The target is the phage gp6-like head-tail connector protein from Neisseriaceae.

Target sequence: MKFITVEELKLWARIDEDGEPDSFFEALIEAASAVVLDHIGKPEHIGWDLKKPATMPKQVKQAVCLAAAALYADRENGNPLTPAVRAILMPLRSLPYA

Starting nanobody, numbered sequentially along the chain: QVKLEESGGGLVQAGGSLRLSCAASERIPNPLLMAWFRQAPGAEREFVAVIVVVGDNTYYADSVKGRFTISRDNAKVTVYLQMNNLKREDTAVYFCAVWALIIRGGLASIHTYWGQGTQVTVSS

This is the structural model for those sequences.
Amino acid sequence: MKFITVEELKLWARIDEDGEPDSFFEALIEAASAVVLDHIGKPEHIGWDLKKPATMPKQVKQAVCLAAAALYADRENGNPLTPAVRAILMPLRSLPYA
Amino acid sequence: QVKLEESGGGLVQAGGSLRLSCAASERIPNPLLMAWFRQAPGAEREFVAVIVVVGDNTYYADSVKGRFTISRDNAKVTVYLQMNNLKREDTAVYFCAVWALIIRGGLASIHTYWGQGTQVTVSS
Repeated sequence: MKFITVEELKLWARIDEDGEPDSFFEALIEAASAVVLDHIGKPEHIGWDLKKPATMPKQVKQAVCLAAAALYADRENGNPLTPAVRAILMPLRSLPYA
Repeated sequence: QVKLEESGGGLVQAGGSLRLSCAASERIPNPLLMAWFRQAPGAEREFVAVIVVVGDNTYYADSVKGRFTISRDNAKVTVYLQMNNLKREDTAVYFCAVWALIIRGGLASIHTYWGQGTQVTVSS
């Protein structure tokens, strides 16, 4: 599952044309989307139906962009759940019964 | 310390096949991505293939699509690259990489593990 496009990531993160091919960014976005979703826990508690993209909170795209940028830019010491990502997701996070 | 070790490289004629393996010396927690990169002499390292651990979706560089297949062992951190119909331009050192989520005291960080590489040489 991918919550942003490669185009959105490149624009947001200011990734230049000398970077990796789009297929690599697709994988980064999918990994970042999985991390963000796992951190949220129970999307239904915030009105997010995974089958209905229009129900996705806008903060999810921001969090996925930051997480994917972290996976891209700091391949040895990156953190996809940065303080900024955690702050964006805090109102969306469910209890740890996941 | 966790180390990745590639194996299966060697000399092969054009049109031939090789299977690369990459194994971790000990368990890597929470792997997110497992990938192969390659570097030819005098060139920058380039992406070859990646598998996203959650869902097992695979992605390839255009230059290897249809010829190379990445896979992994569900039970352990082992990643493979099946290389078919090899061409001279596939000659390179192949590196495996694993992105892992390290959780320590409620903090999460990414550590990317890299192997030392294995040489693949495709002759005419």

All structures and outcomes here were computed rather than measured, so every statement about binding is a prediction.

## Round 1: L33A + H111Y

L33A + H111Y scored far below the starting design and was dropped. Binder L33 in CDR1 had rested against target A27 and A31, while H111 in CDR3 had hydrogen-bonded to the backbone of target E76. The variant could not be placed reliably on the target, so neither change can be singled out.

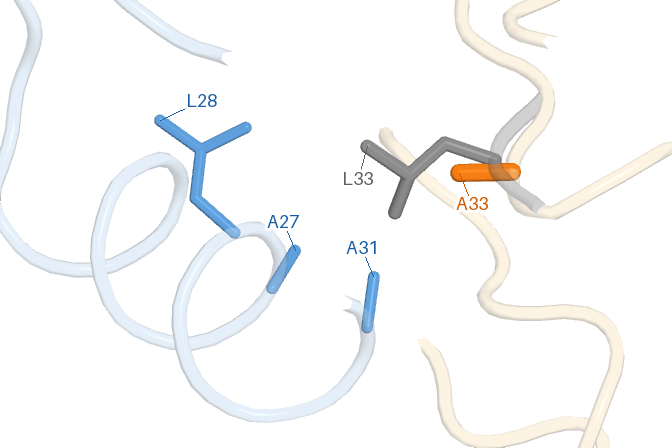
L33A near target A27, L28 and A31, with the variant laid onto the earlier pose (old side chain gray, new one orange, target blue). Each close-up shows one of several predicted models, with close polar atoms joined by dashes; the description keeps to bonds found in a majority of the models.

## Round 2: G55S + S109Y

Together, G55S + S109Y were predicted to strengthen binding greatly, giving a new best design so far. In CDR2, glycine 55 had made no consistent contact, whereas serine offered a hydroxyl that hydrogen-bonded to target E30. Tyrosine 109 in CDR3 only grazed target N79, and binder V54 lost contact with target A34. The new bond is a plausible source of the gain, though the changes were not tested separately.

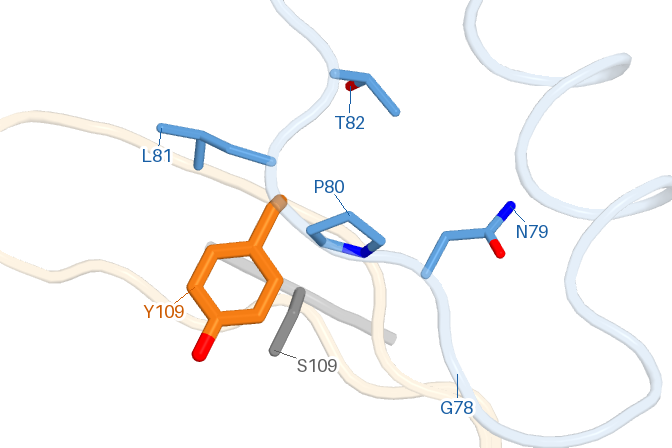
S109Y beside target G78, N79, P80, L81 and T82.

## Round 3: V50A + Y59F

V50A + Y59F, both in CDR2, was predicted to be harmful and was discarded. Alanine 50 hardly reached target A27, which valine had covered. Phenylalanine 59 still lay along target S23, E26 and A27, but without tyrosine's hydroxyl it lost the hydrogen bonds to target K2 and E30. Either loss could account for the decline.

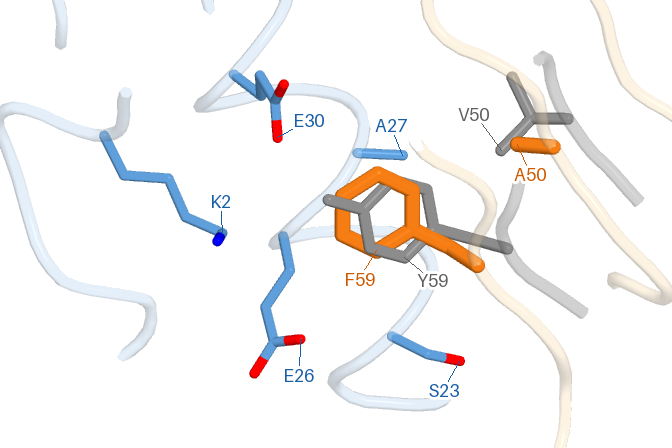
Y59F and V50A with target K2, S23, E26, A27 and E30.

## Round 4: L32A

L32A alone scored far below the best design so far. The CDR1 leucine had made a nonpolar contact with target V35, and with alanine there the model found no dependable binding arrangement. Leucine was kept, and its bulk probably helps seat the loop against this helix.

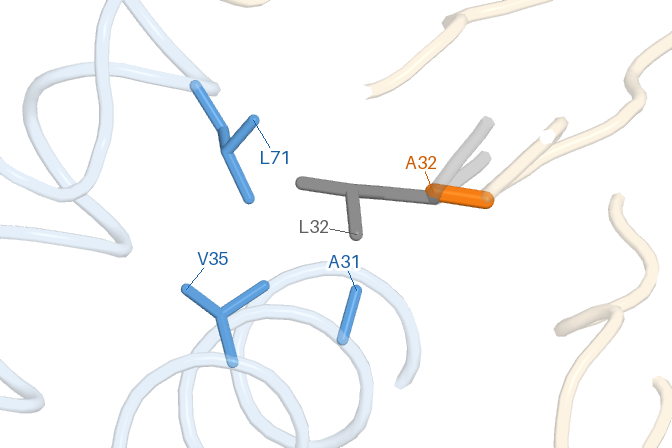
L32A near target A31, V35 and L71.

## Round 5: Y109S + I110A

Y109S + I110A was predicted to be helpful, and both CDR3 changes were carried forward. The restored serine 109 brushed target N79 just as tyrosine had, suggesting that the ring had added little. At binder position 110, isoleucine's contact with target L71 gave way to alanine's with N79, and binder A108 gained a contact with target L81. A smaller residue may have let the loop settle differently.

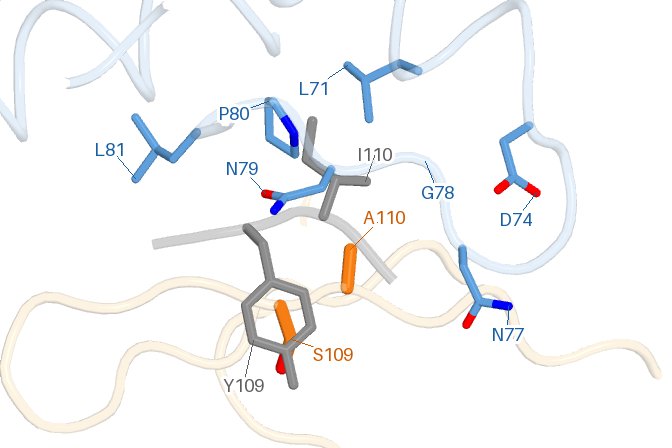
I110A and Y109S with target L71, D74 and N77 through L81.

## Round 6: Y59H + I103Y

Binding was predicted to weaken sharply with Y59H + I103Y, and neither was kept. The shorter histidine 59 retained contact with target S23 and A27 but lost E26 and the hydrogen bonds to K2 and E30. In CDR3, I103 had only skimmed target L81, and tyrosine found no lasting partner. Binder L101 and T112 also lost contacts, so the damage extended beyond the changed positions.

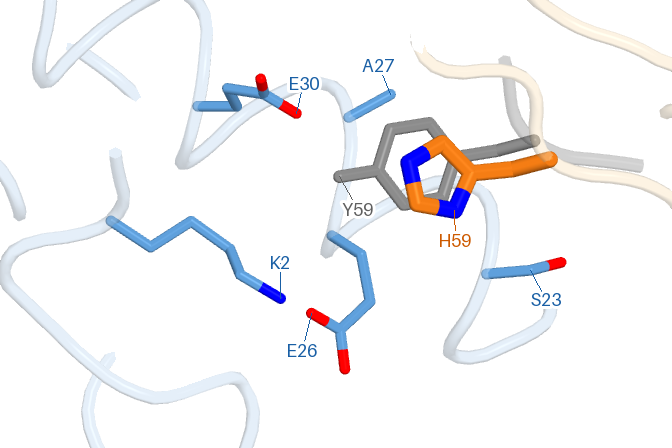
Y59H with target K2, S23, E26, A27 and E30.

## Round 7: W99R

W99R scored above the best design so far and replaced it. In the preceding model, this CDR3 tryptophan had leaned on target F24. Arginine instead lay against target R75 and hydrogen-bonded to the backbone of L71, D74, R75 and G78. Its long side chain ends in a group rich in hydrogen-bond donors, which likely suits the backbone carbonyls where the target's helix turns into a loop.

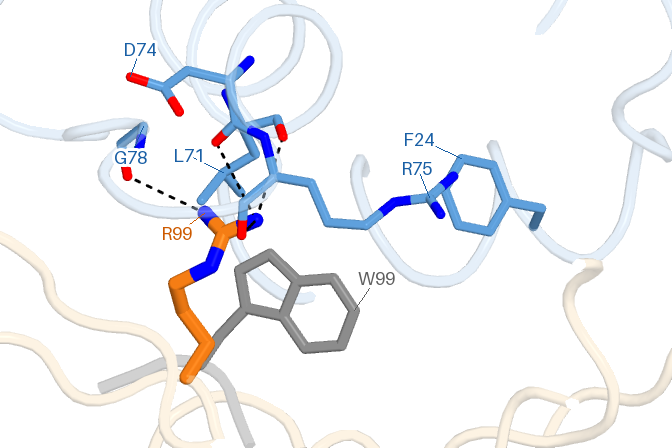
W99R among target F24, L71, D74, R75 and G78.

## Round 8: L107D

L107D was predicted to strengthen binding and was adopted. Leucine and aspartate at this CDR3 position both made only glancing contact with target R86, so although the charges are complementary, no salt bridge appeared. Elsewhere, binder L33 and V50 gained contact with target A27 while other contacts disappeared. The contacts do not clearly explain the gain.

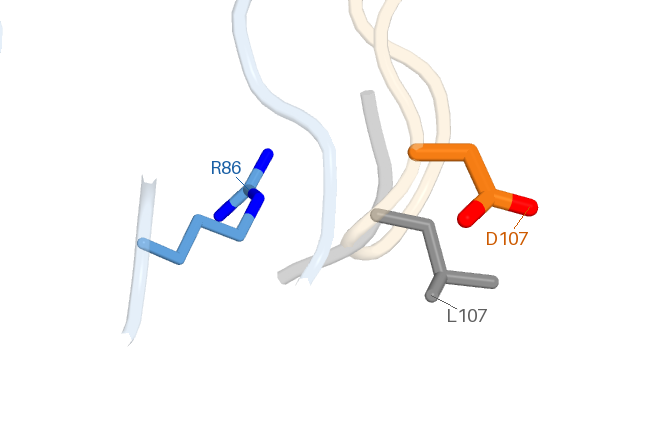
L107D near target R86.

## Round 9: V52T

V52T was predicted to be harmful, so valine stayed in CDR2. Threonine kept the contacts with target A27 and E30 and even added a hydrogen bond to E30. One possible reason for the decline is that a hydroxyl in this partly nonpolar spot gives up more in contact with water than the new bond repays.

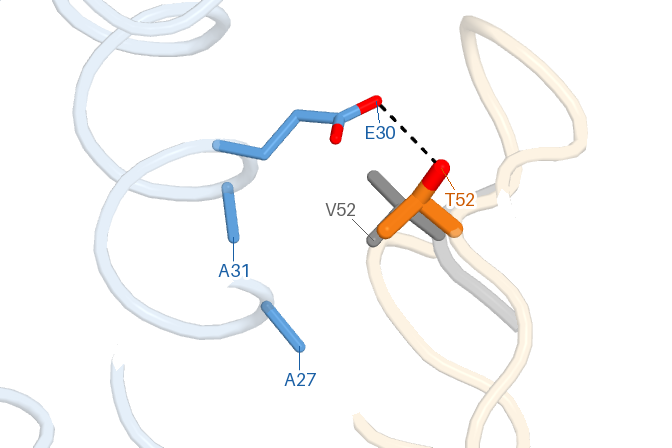
V52T against target A27, E30 and A31.

## Round 10: S109T

S109T scored about level with the best design so far and was not adopted. Binder S109 had by now formed hydrogen bonds to the side chain and backbone of target N77. Threonine simply rested against N77, suggesting that those bonds were dispensable or that the added packing offset their loss.

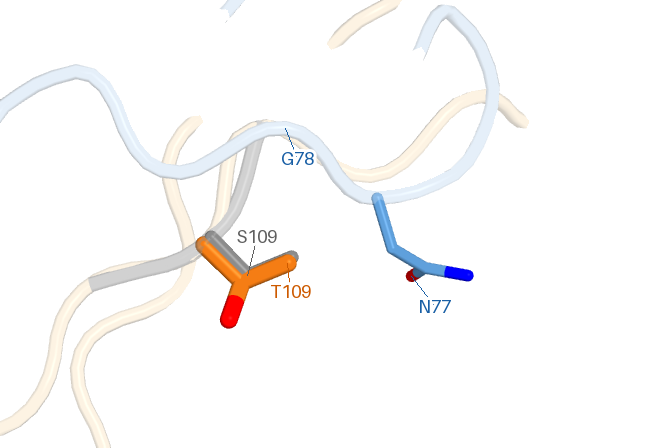
S109T beside target N77 and G78.

## Round 11: D107N

D107N was predicted to be harmless but brought no gain, and aspartate remained. Asparagine, similar in shape but uncharged, stayed at the fringe of target R86. The benefit of replacing binder L107 therefore probably did not depend on a negative charge.

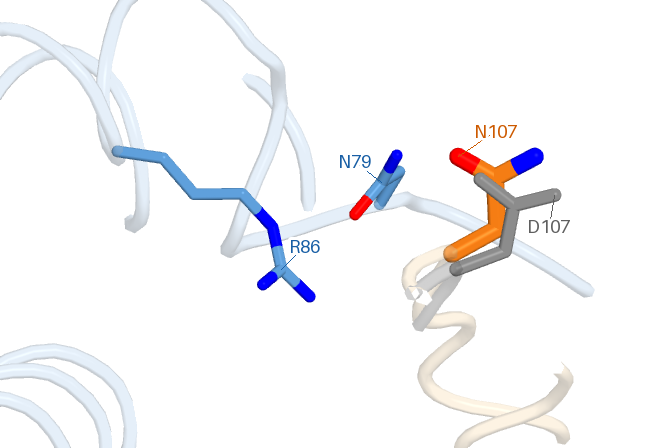
D107N near target N79 and R86.

## Round 12: R99N

R99N was predicted to weaken binding and was set aside. Binder R99 had been hydrogen-bonding to the backbone of target L71 and D74 while lying against L71 and R75. Asparagine only brushed L71 and G78, apparently too short to make those bonds. A new salt bridge between binder D107 and target R86 did not make up the difference.

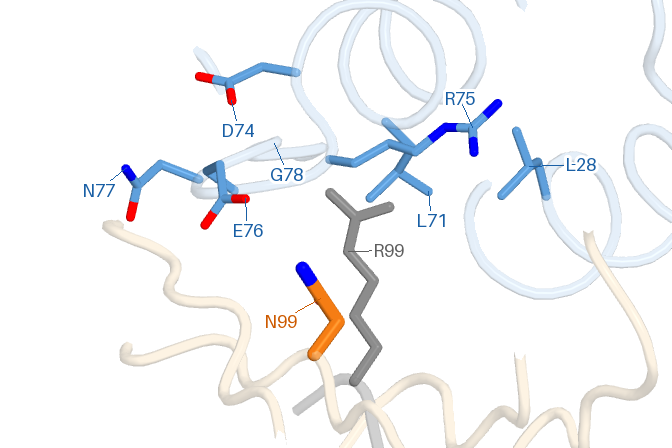
R99N with target L28, L71 and D74 through G78.

## Round 13: R99F + A110V

R99F + A110V scored far below the best design so far and was rejected. Phenylalanine 99 lost arginine's hydrogen bonds and scarcely met target R75. Valine 110 kept the backbone bond to target G78 and added nonpolar contacts with L71 and P80. The loss at position 99 seems the likelier cause, but this pair alone cannot establish that.

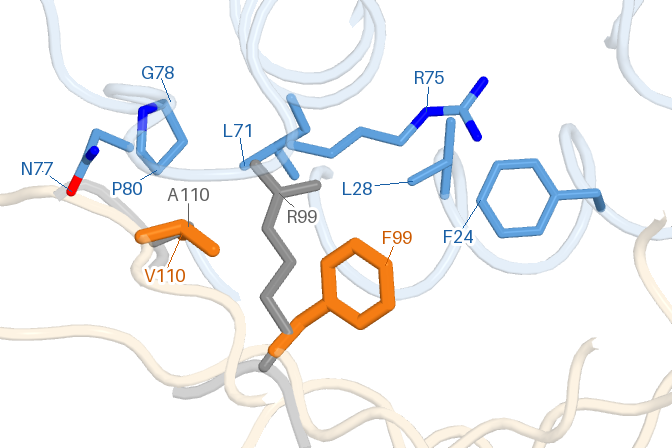
A110V and R99F with target F24, L28, L71, R75, N77, G78 and P80.

## Round 14: R99F

On its own, R99F was also predicted to be very harmful, so arginine stayed. The ring fitted against target L71 and R75 but had no donor for their neighboring backbone carbonyls. Binder A108 also lost its hold on target N79 and L81. R99F was thus enough for a large drop without A110V, and packing alone appears unable to replace arginine's hydrogen bonds.

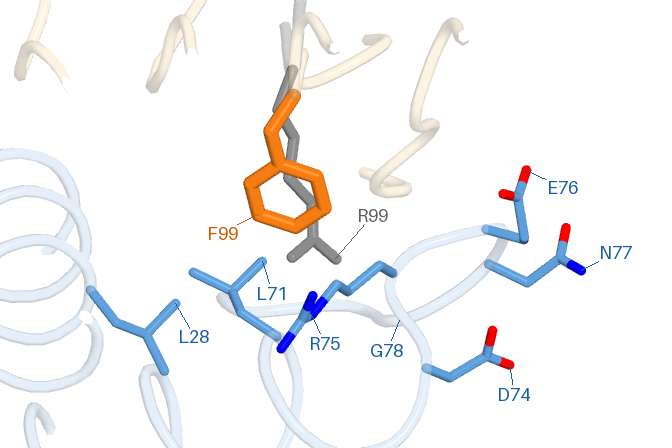
R99F with target L28, L71 and D74 through G78.

## Round 15: Y59K + L101I

A large loss of binding was predicted for Y59K + L101I, which was discarded. Lysine 59 formed a salt bridge with target E26, but lost tyrosine's bonds to K2 and E30 and brought a positive charge close to K2. In CDR3, isoleucine 101 kept leucine's contact with target P80 but not with V35. Both changes may have contributed.

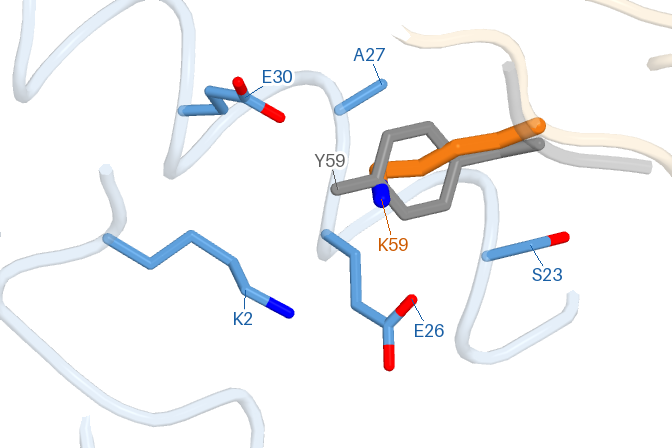
Y59K with target K2, S23, E26, A27 and E30.

## Round 16: L33V

L33V scored below the best design so far, and leucine was retained. Binder L33 had spanned target A27 and A31, whereas the shorter valine only just reached A31. Alanines leave a low, nonpolar patch on a helix, and covering this one probably takes leucine's length.

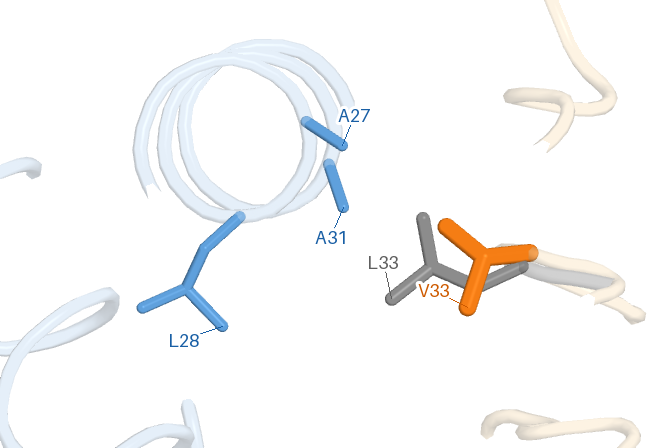
L33V facing target A27, L28 and A31.

## Round 17: T112Y

T112Y was predicted to be harmful and was not kept. The backbone bond from this CDR3 position to target E76 survived, but threonine's hydrogen bond to the backbone of R75 was replaced by tyrosine lying against R75. Threonine's hydroxyl, held close to the main chain, seems better placed for this loop.

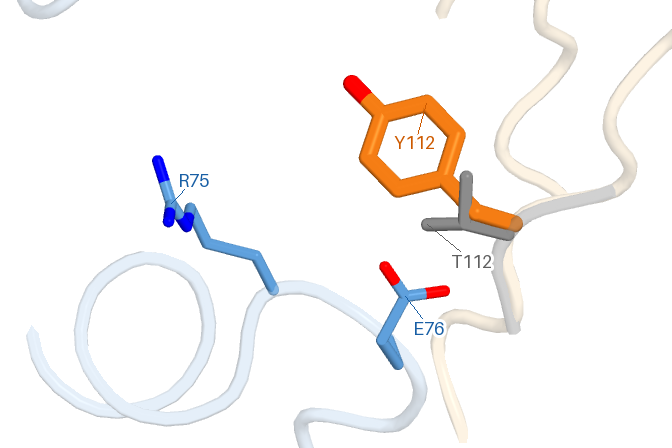
T112Y beside target R75 and E76.

## The resulting design

The best design overall came from round 8 and carried G55S + W99R + L107D + I110A, with position 109 back at serine. It scored far above the starting design, with a confidently modeled interface.

Final sequence: QVKLEESGGGLVQAGGSLRLSCAASERIPNPLLMAWFRQAPGAEREFVAVIVVVSDNTYYADSVKGRFTISRDNAKVTVYLQMNNLKREDTAVYFCAVRALIIRGGDASAHTYWGQGTQVTVSS

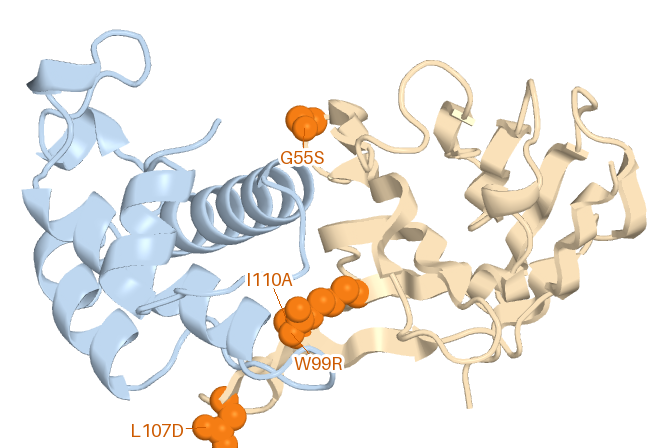
The final complex, with the target pale blue, the binder pale orange and side chains that differ from the start as orange spheres.

## What the predictions favor

Along the target helix carrying A27, A31 and V35, the predictions favor nonpolar binder side chains with enough reach: leucine at 32 and 33, and valine at 52. Binder V50 and L101 add to this packing, and framework F37 and F47 cover target F24. At the polar edge, binder S55, N57 and Y59 hydrogen-bond to target E30, with Y59 also reaching K2. Every variant replacing Y59 scored lower, though each included a second change.

The target stretch from L71 to N79 favors hydrogen bonds to its backbone. Arginine at binder 99 did better than tryptophan, asparagine or phenylalanine, and threonine at 112 did better than tyrosine. Alanine suffices at binder 110, which bonds through its backbone. There is some freedom at 107 (aspartate or asparagine) and 109 (serine or threonine).

The predictions argue against shortening the CDR1 leucines, putting a hydroxyl at binder 52, or trading the hydrogen bonds at 99 and 112 for aromatic packing. A new hydrogen bond or salt bridge did not by itself guarantee a better design.